# Mutating a minibinder against an HxlR-family regulator

Our target is an HxlR-family transcriptional regulator from Pseudomonadota.

Target sequence: MRWEDLPEQQCSMARTSVVLGDRWTLVILSDVFLGVRRFDDFQKRLGISRTTLANRLKLLEEHGVLTQRQYQDKPPRSEYRLTEKGLGLYPAIIALLDWGDEHYSDAAGAPILRRHKTCGHDFHAVIHCSECGEAVHPRDVEARKRKPDDRFPEVRRGPMTYRS

Starting minibinder: NQGRVEEAREEYREAARVFRESIRRNGRPLPFAQARFFNAASRMADVADELGDDELDAEAIEAFDEFWEARR

This is the structural model for those sequences.
């Protein structure tokens, strides 16, 4: 079966891949979560072509992940900020970073640690079941198709409100 | 590095064919066709930047214009 024949409505990963299915987009988002906001700073850090960067940032904006804010009039300059929708990607980004740090680090690795301000500890991402609170192990998951009368809501991100 | 230019163009041609056929059959491009087209345009832009190839860069810009037009 070719991937082009997959039903669009049955594959959320296919829809997500429009936004995230590129190496540049993942590293752009990692940098955004570290506070990088300006086009020229992205370009310096990534060595990405101006054309690719402009279009990747535009795609993230069109999907409501980033928004632009002008911070200077002469010359006009804008910076990119995360939206609530964009903040919702953090669990996925940190999980990928943890995996990358574990498997692809040399002696120095990526030396960035993240502190949970509420408890004061450095932390790693753990996926917990929304219903029982236990950690979710990959071998203890069974997928099924949603039925028309299922009432289980889409994923929610704690107290943060996600708006379209 | 004419081989890299030719590879990028070929990848774009195939991605564009799939993208346009997806629009024709479905009234809109399906997600994998969108991702493939966008990534192929990005590869042309990256190769153009590395080699200073203004013609290939113009082709990448035209590809992105087509992508954004199709979303309207």
């Amino acid at each position: 079966m070719r991937w082009e024949d997959l039903p669009e409505q049955q594959c959320s990963m296919a829809r997500t891949s429009v936004v995230l299915g590129d190496r540049w987009t993942l590293v752009i988002l990692s940098d955004v979560f570290l506070g990088v906001r300006r086009f020229d700073d992205f370009q310096k850090r990534l060595g990405i072509s101006r054309t690719t960067l402009a279009n990747r940032l535009k795609l993230l904006e069109e999907h409501g992940v980033l928004t632009q804010r002008q911070y200077q009039d002469k010359p006009p300059r804008s910076e990119y900020r995360l939206t609530e929708k964009g903040l919702g990607l953090y669990p996925a980004i940190i999980a990928l970073l943890d995996w990358g740090d574990e498997h692809y680090s040399d002696a120095a690795g990526a030396p960035i640690l993240r502190r949970h301000k509420t408890c004061g500890h450095d932390f790693h991402a753990v996926i917990h079941c929304s219903e029982c609170g236990e950690a979710v192990h990959p071998r203890d998951v069974e997928a099924r198709k949603r039925k028309p009368d299922d009432r289980f809501p889409e994923v929610r991100r704690g107290p943060m409100t996600y708006r379209s | 590095n004419q081989g890299r230019v030719e590879e990028a163009r070929e990848e774009y041609r195939e991605a564009a064919r799939v993208f346009r056929e997806s629009i024709r059959r479905n009234g809109r491009p399906l997600p994998f066709a969108q991702a493939r087209f966008f990534n192929a345009a990005s590869r042309m832009a990256d190769v153009a930047d590395e080699l200073g190839d203004d013609e290939l860069d113009a082709e990448a810009i035209e590809a992105f214009d087509e992508f954004w037009e199709a979303r309207r």

Every structure and every effect on binding here is computed, a judgment of a predicted interface rather than a measurement.

## Arg36 to Lys, Asp57 to Gly and Phe64 to Ser

We mutate only the binder and compare each variant with the baseline, the best design so far. Arg36, in helix 2, has no regular partner. In helix 3, Asp57 hydrogen-bonds to target Thr51, and Phe64 rests against target Thr51 and Asn55.

The binder bearing Lys36, Gly57 and Ser64 is predicted to stick far worse than the baseline. It cannot be placed reliably, perhaps because it gives up both a hydrogen-bonding group and an aromatic ring near target Thr51.

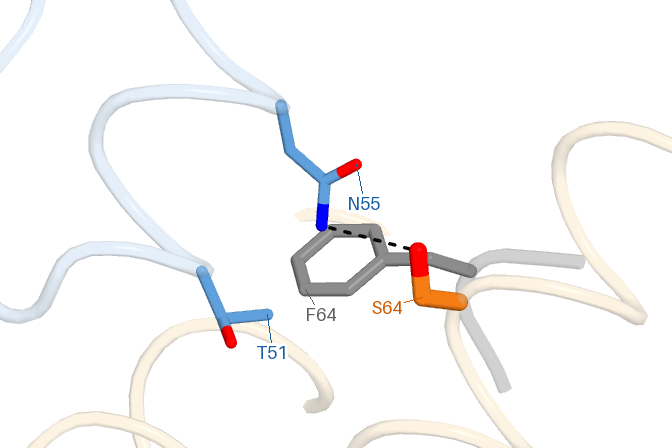
Phe64 to Ser near target Thr51 and Asn55, with the old side chain gray, the new one orange and target residues blue. Only one of the repeated predictions is pictured each time, with dashes for its possible hydrogen bonds; the text goes by what most predictions agree on, which may be fewer bonds.

## Arg28 to Lys and Ala45 to Asp

Arg28 is a loop residue without a lasting contact, while Ala45, in helix 2, lies against target Thr51.

With Lys28 and Asp45, the modelled binder grips far worse. No dependable complex emerges. Burying a charge where a methyl group sat is a plausible cause.

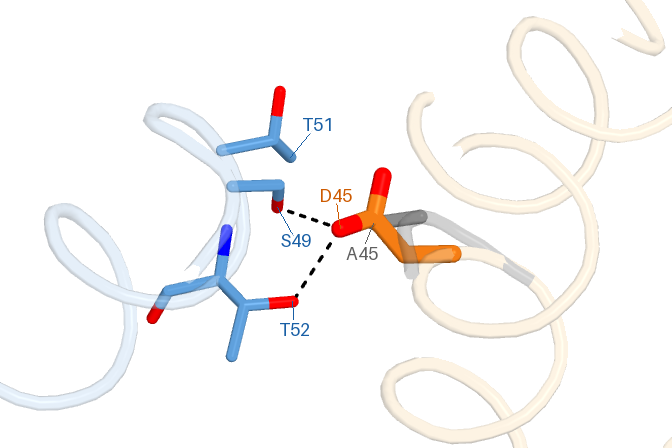
Ala45 to Asp near target Ser49, Thr51 and Thr52.

## Ala35 to Val and Ser42 to Gly

Both positions are in helix 2. Ala35 only grazes target Ser17 and Val18, and Ser42 makes a backbone hydrogen bond to target Thr52.

Relative to the baseline, the pair strengthens the predicted association, and we carry both forward. Val35 now presses against target Ser17 and Val18, probably filling spare room. Gly42 keeps the bond, which needs no side chain. Either mutation could contribute.

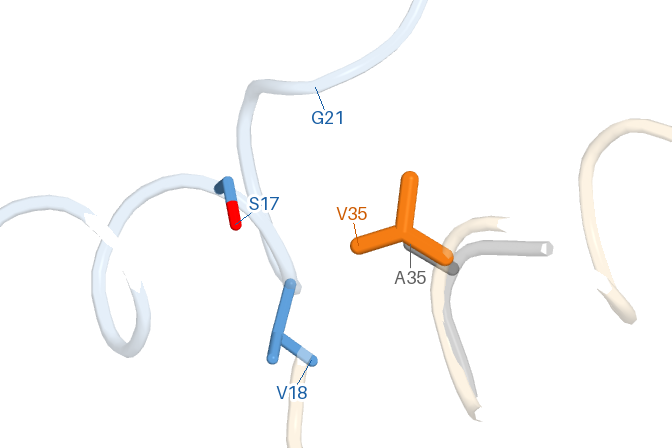
Ala35 to Val near target Ser17, Val18 and Gly21.

## Phe32 to Ile and Ala45 to Val

Phe32, early in helix 2, touches target Glu4, Glu8, Gln9 and Ala14. Ala45 still meets target Thr51.

Predicted binding strength for the Ile32 and Val45 variant seems far lower than the baseline's. Its position on the target is uncertain. Isoleucine may cover less surface than the ring, and valine may crowd target Thr51.

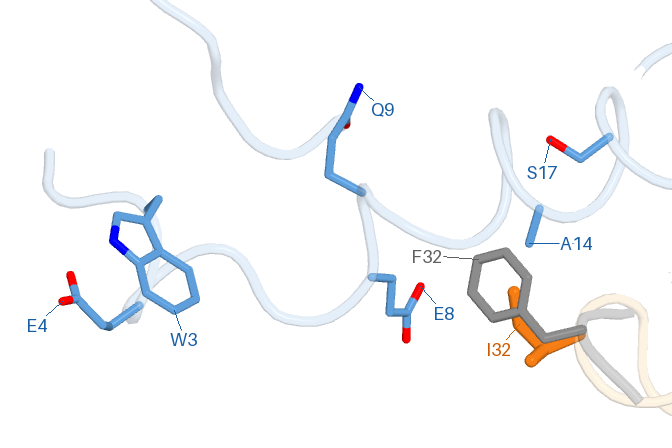
Phe32 to Ile near target Glu4, Glu8, Gln9 and Ala14.

## Phe38 to Leu and Asn39 to Met

In the middle of helix 2, Phe38 lies across target Asn55, Arg56 and Leu59. Asn39 touches target Asp22 and hydrogen-bonds to target Arg56 and the Gly21 backbone.

The binder bearing Leu38 and Met39 is expected to stick far worse. Leu38 touches target Leu59 and makes a backbone hydrogen bond with Arg56, but loses Asn55. Met39 only brushes its neighbours, and binder Phe32 leaves target Glu8. Methionine cannot replace the amide's hydrogen bonds, which likely matters.

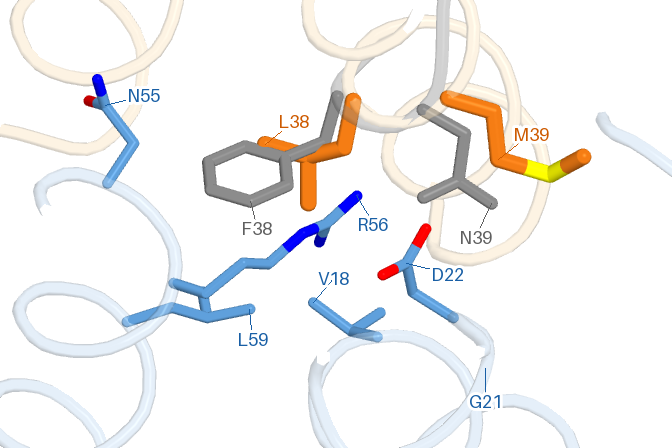
Phe38 to Leu and Asn39 to Met near target Gly21, Asp22, Asn55, Arg56 and Leu59.

## Pro31 to Thr and Phe64 to Leu

Pro31 starts helix 2 against target Gln9, Ala14 and Val18. Phe64 covers target Thr51 and Asn55.

With Thr31 and Leu64, the computed grip is much weaker. There is no trustworthy complex to inspect. Losing either the rigid proline or the broad aromatic face might be responsible.

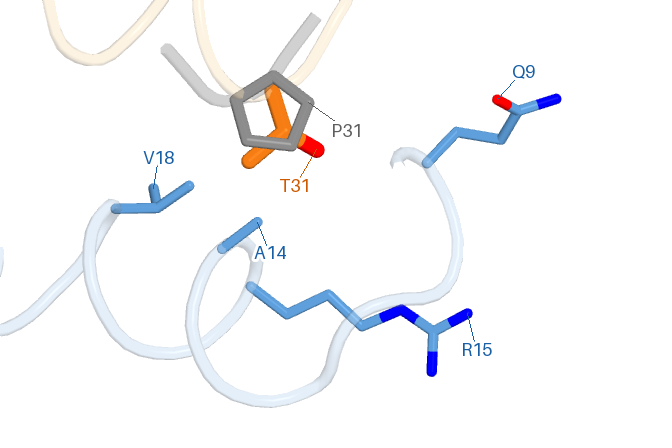
Pro31 to Thr near target Gln9, Ala14, Arg15 and Val18.

## Asp57 to Glu

This mutation adds one methylene to the helix 3 acid that hydrogen-bonds to target Thr51.

Relative to the baseline, it strengthens the modelled association, so Glu57 stays. The bond persists, while binder Asp46 loses its bond to target Trp24. The contacts don't explain the gain, though a longer side chain may reach target Thr51 more comfortably.

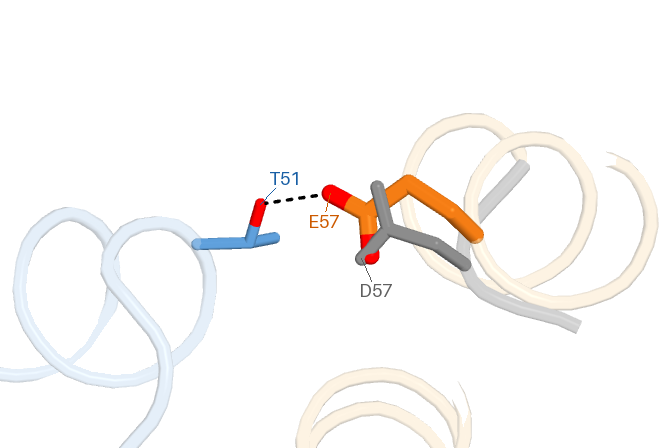
Asp57 to Glu beside target Thr51.

## Phe38 to Leu and Glu57 to Asn

Phe38 spans target Asn55, Arg56 and Leu59, and Glu57 bonds to target Thr51.

Predicted binding for the Leu38 and Asn57 variant seems weaker than the baseline's. Asn57 keeps the bond, and Leu38 again misses target Asn55. Binder Arg28 gains a bond to target Gln9. Binder Asp46 picks up target Arg23 and Trp24 but releases the Ser49 backbone, and binder Phe67 leaves target Leu59. The new polar contacts apparently cannot offset these losses.

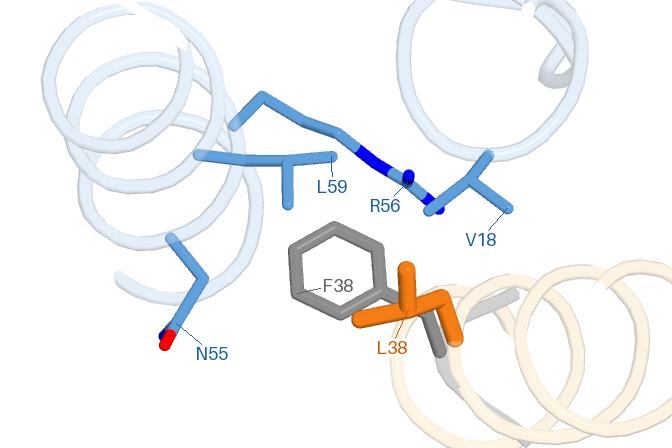
Phe38 to Leu near target Asn55, Arg56 and Leu59.

## Phe38 to Tyr and Glu57 to Gln

Now we add a hydroxyl to the ring over target Asn55, Arg56 and Leu59, and neutralize the partner of target Thr51.

The binder bearing Tyr38 and Gln57 is predicted to stick far worse. Yet Tyr38 keeps all three contacts and adds hydrogen bonds to the backbone of target Asn55 and Arg56, and Gln57 still bonds to target Thr51. The contacts leave this unexplained; burying the hydroxyl or losing the charge could be costly.

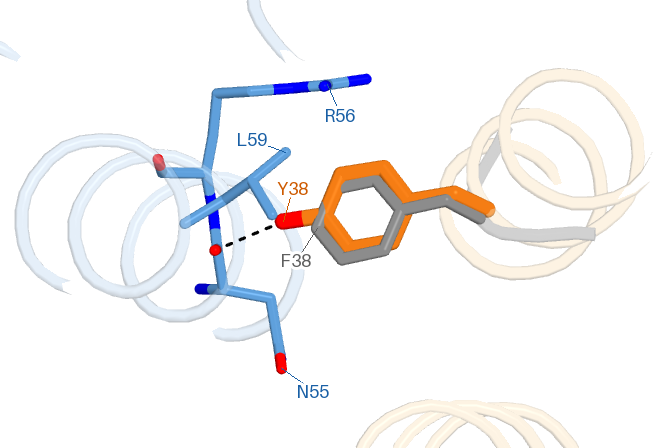
Phe38 to Tyr near target Asn55, Arg56 and Leu59.

## Ala45 to Leu and Phe67 to Tyr

Ala45 sits against target Thr51, and Phe67, in helix 3, against target Leu59.

With Leu45 and Tyr67, the expected grip is far poorer. No clear binding mode appears. Leucine may be too big for its spot, and a hydroxyl may suit the greasy target Leu59 poorly.

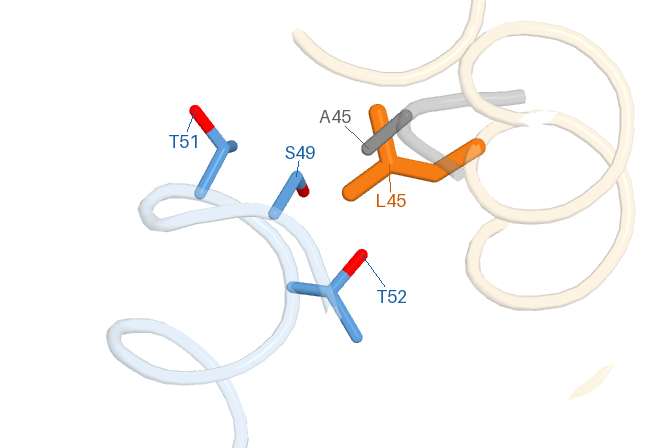
Ala45 to Leu near target Ser49, Thr51 and Thr52.

## Phe38 to Tyr, Glu57 to Leu and Trp68 to Tyr

Phe38 covers target Asn55, Arg56 and Leu59, and Glu57 bonds to target Thr51. Trp68, in helix 3, hydrogen-bonds to target Asn55 and leans on target Lys58, Leu59 and Glu62.

Relative to the baseline, these mutations greatly weaken the predicted association. The binder finds no convincing placement. Leucine's side chain cannot hydrogen-bond, and tyrosine may not reproduce the indole's fit, but we cannot apportion the loss.

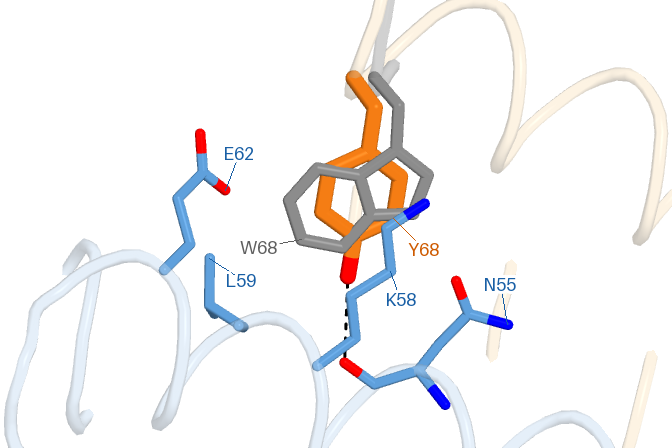
Trp68 to Tyr near target Asn55, Lys58, Leu59 and Glu62.

## Arg17 to Lys, Ala45 to Leu and Glu57 to Tyr

Arg17, in helix 1, makes no consistent contact. Ala45 and Glu57 both meet target Thr51.

Computed binding for the Lys17, Leu45 and Tyr57 variant seems far below the baseline's, and its placement is unresolved. Every replacement of Ala45 has been larger and has accompanied a steep drop. That suggests tight space, although none comes alone.

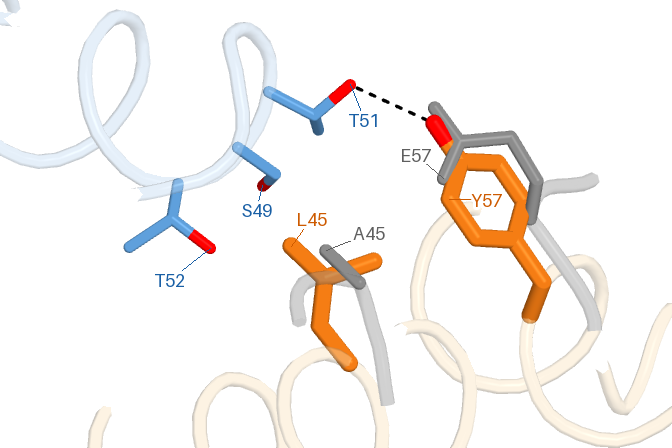
Ala45 to Leu and Glu57 to Tyr near target Ser49, Thr51 and Thr52.

## Val35 to Leu and Trp68 to His

Val35 nestles against target Ser17 and Val18. Trp68 reaches target Asn55, Lys58, Leu59 and Glu62.

The binder bearing Leu35 and His68 is modelled as sticking far worse. We get no reliable structure. Leucine may fit valine's niche badly, and histidine offers much less nonpolar surface than tryptophan.

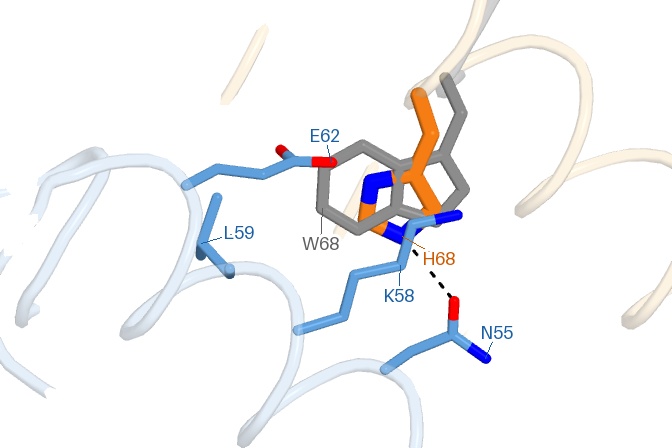
Trp68 to His near target Asn55, Lys58, Leu59 and Glu62.

## Pro31 to Ala, Trp68 to Phe and Arg71 to Ile

Here Pro31 touches target Glu8, Ala14, Arg15 and Val18. Trp68 hydrogen-bonds to target Asn55, and Arg71, near the end of helix 3, to target His63.

With Ala31, Phe68 and Ile71, the predicted grip is far worse. Ala31 retains only target Ala14. Phe68 keeps tryptophan's neighbours without its hydrogen bond, Ile71 just skims target Leu59, and binder Asp46 releases the target's Ser49 backbone. Losses at both ends of the interface probably add up.

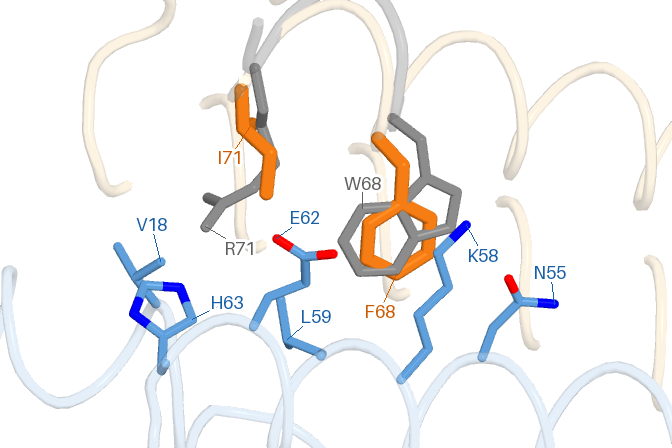
Trp68 to Phe and Arg71 to Ile near target Asn55, Lys58, Leu59, Glu62 and His63.

## Val18 to Ala, Ala48 to Gly and Asp49 to Trp

The binder's own Val18, in helix 1, and Ala48, in helix 2, have no regular target partners. Asp49 touches target Ser49.

Relative to the baseline, the trio strengthens the computed association, and all three are carried forward. Trp49 spreads over the target loop of Gly47, Ile48 and Ser49, while Ala18 and Gly48 still lack contacts. The broad indole is the likeliest contributor, though it is not tested alone.

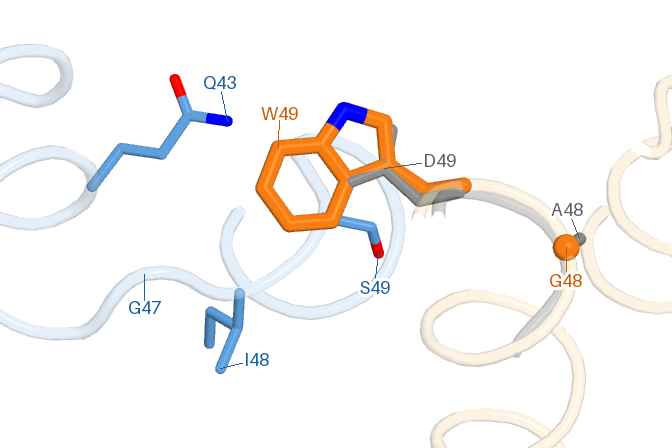
Asp49 to Trp and Ala48 to Gly near target Gln43, Gly47, Ile48 and Ser49.

## Leu30 to Tyr and Trp68 to His

Leu30, in the loop before helix 2, touches target Gln9. Trp68 still engages target Asn55, Lys58, Leu59 and Glu62.

Expected binding for the Tyr30 and His68 variant seems far weaker than the baseline's. Tyr30 adds target Glu8. His68 bonds to target Asn55 and Glu62 but loses Leu59, and binder Arg71 forms a salt bridge with target Glu62. Meanwhile, binder Pro31 leaves target Val18, and binder Asn39 and Asp46 lose bonds to target Arg56 and the Ser49 backbone, respectively. Extra polar contacts seem a poor substitute for tryptophan's fit.

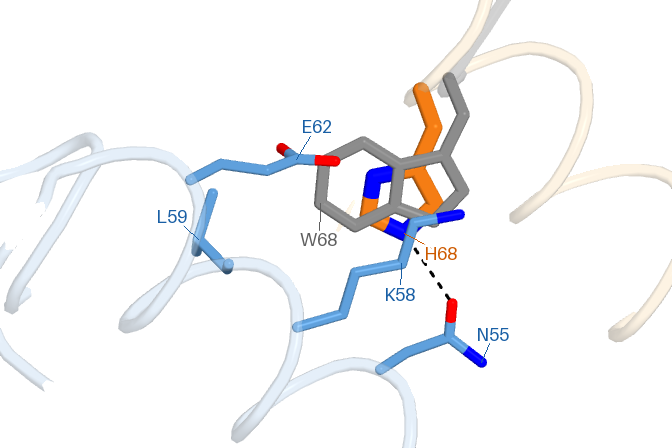
Trp68 to His near target Asn55, Lys58, Leu59 and Glu62.

## Leu30 to Gly and Val35 to Leu

Leu30 rests on target Gln9, and Val35 on target Ser17 and Val18.

The binder bearing Gly30 and Leu35 is predicted to stick far worse. Gly30 holds no contact, and Leu35 trades target Val18 for Gly21. Binder Pro31 also loses target Val18, and binder Asp46 loses the target's Ser49 backbone. A looser loop or a longer side chain may unseat helix 2.

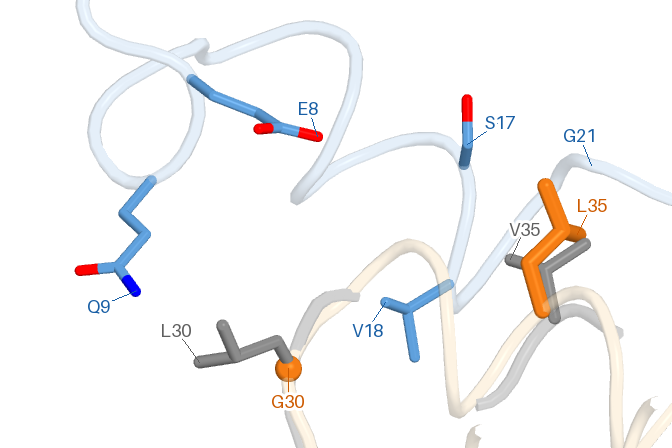
Val35 to Leu and Leu30 to Gly near target Glu8, Gln9, Ser17, Val18 and Gly21.

## Asp65 to Glu and Arg71 to Ile

Both lie in helix 3. Asp65 has no steady partner, while Arg71 hydrogen-bonds to target His63.

With Glu65 and Ile71, the modelled grip is better, and this becomes our baseline. Neither new residue maintains a target contact, so the interface offers no explanation. Glutamate favors helices more than aspartate does, which might help. Ile71 also appeared in an earlier steep loss, which now looks more attributable to its companions, Ala31 and Phe68.

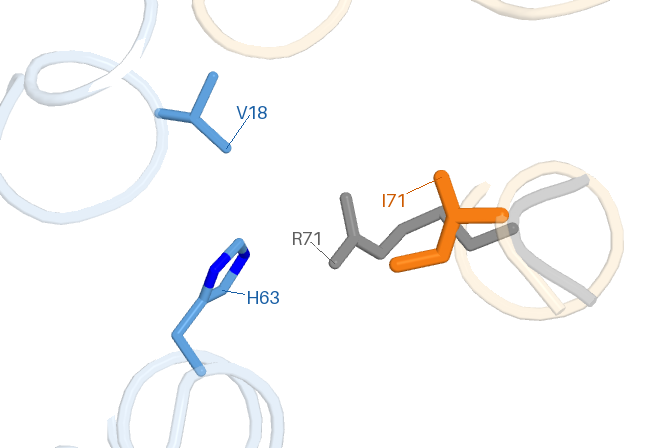
Arg71 to Ile near target Val18 and His63.

## Leu30 to Ser

This mutation makes the loop residue against target Gln9 small and polar.

Relative to the baseline, it weakens the predicted association, so we keep leucine. Ser30 loses target Gln9 and only brushes Glu8. Serine is probably too short to supply the same contact.

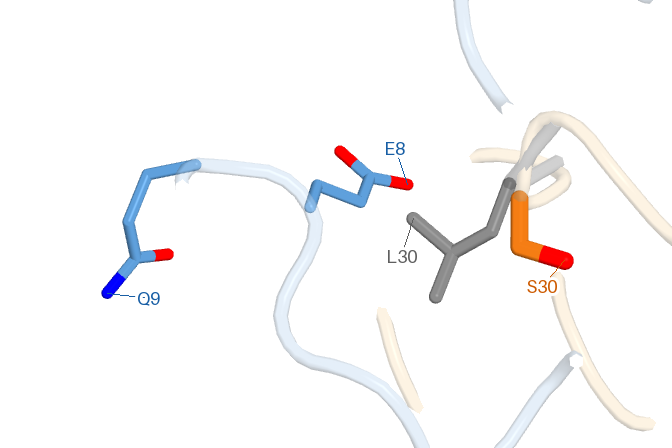
Leu30 to Ser near target Glu8 and Gln9.

## What this target wants

The best design overall carries Ala18, Val35, Gly42, Gly48, Trp49, Glu57, Glu65 and Ile71. It is predicted to bind far better than the starting design, with a confidently modelled interface.

Final sequence: NQGRVEEAREEYREAARAFRESIRRNGRPLPFAQVRFFNAAGRMADVGWELGDDELEAEAIEAFEEFWEAIR

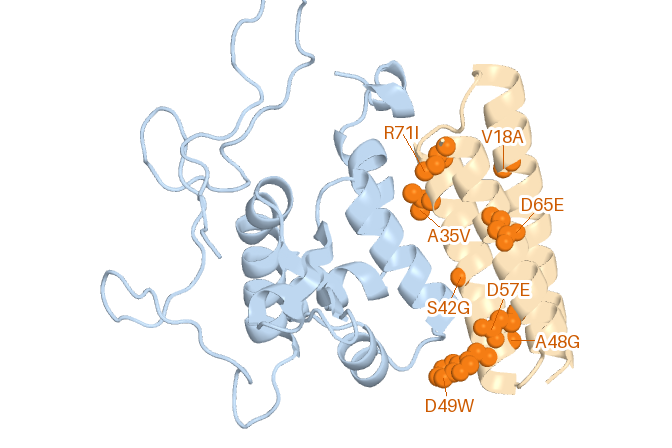
The final complex, with the target pale blue, the binder pale orange and side chains that differ from the start as orange spheres.

Binder helices 2 and 3 carry the interface. Most mutations come in groups, so most individual preferences are inferences. At one end, the predictions favor nonpolar Leu30, Pro31, Phe32 and Val35 against the target stretch from Glu8 to Val18. In the middle, they favor hydrogen-bonding Asn39 toward target Gly21 and Arg56, and Asp46 toward target Ser49 and Thr52. Small residues suit binder positions 42 and 45, glutamate at 57 suits target Thr51, and tryptophan at 49 covers the target's Gly47 to Ser49 loop.

Along the target helix from Thr51 to Glu62, the predictions favor aromatic Phe38, Phe64, Phe67 and Trp68, the last combining a broad face with a hydrogen bond to target Asn55. They argue against enlarging binder positions 35 and 45 further, shrinking Leu30, or replacing those rings, even with similar side chains that add hydrogen bonds.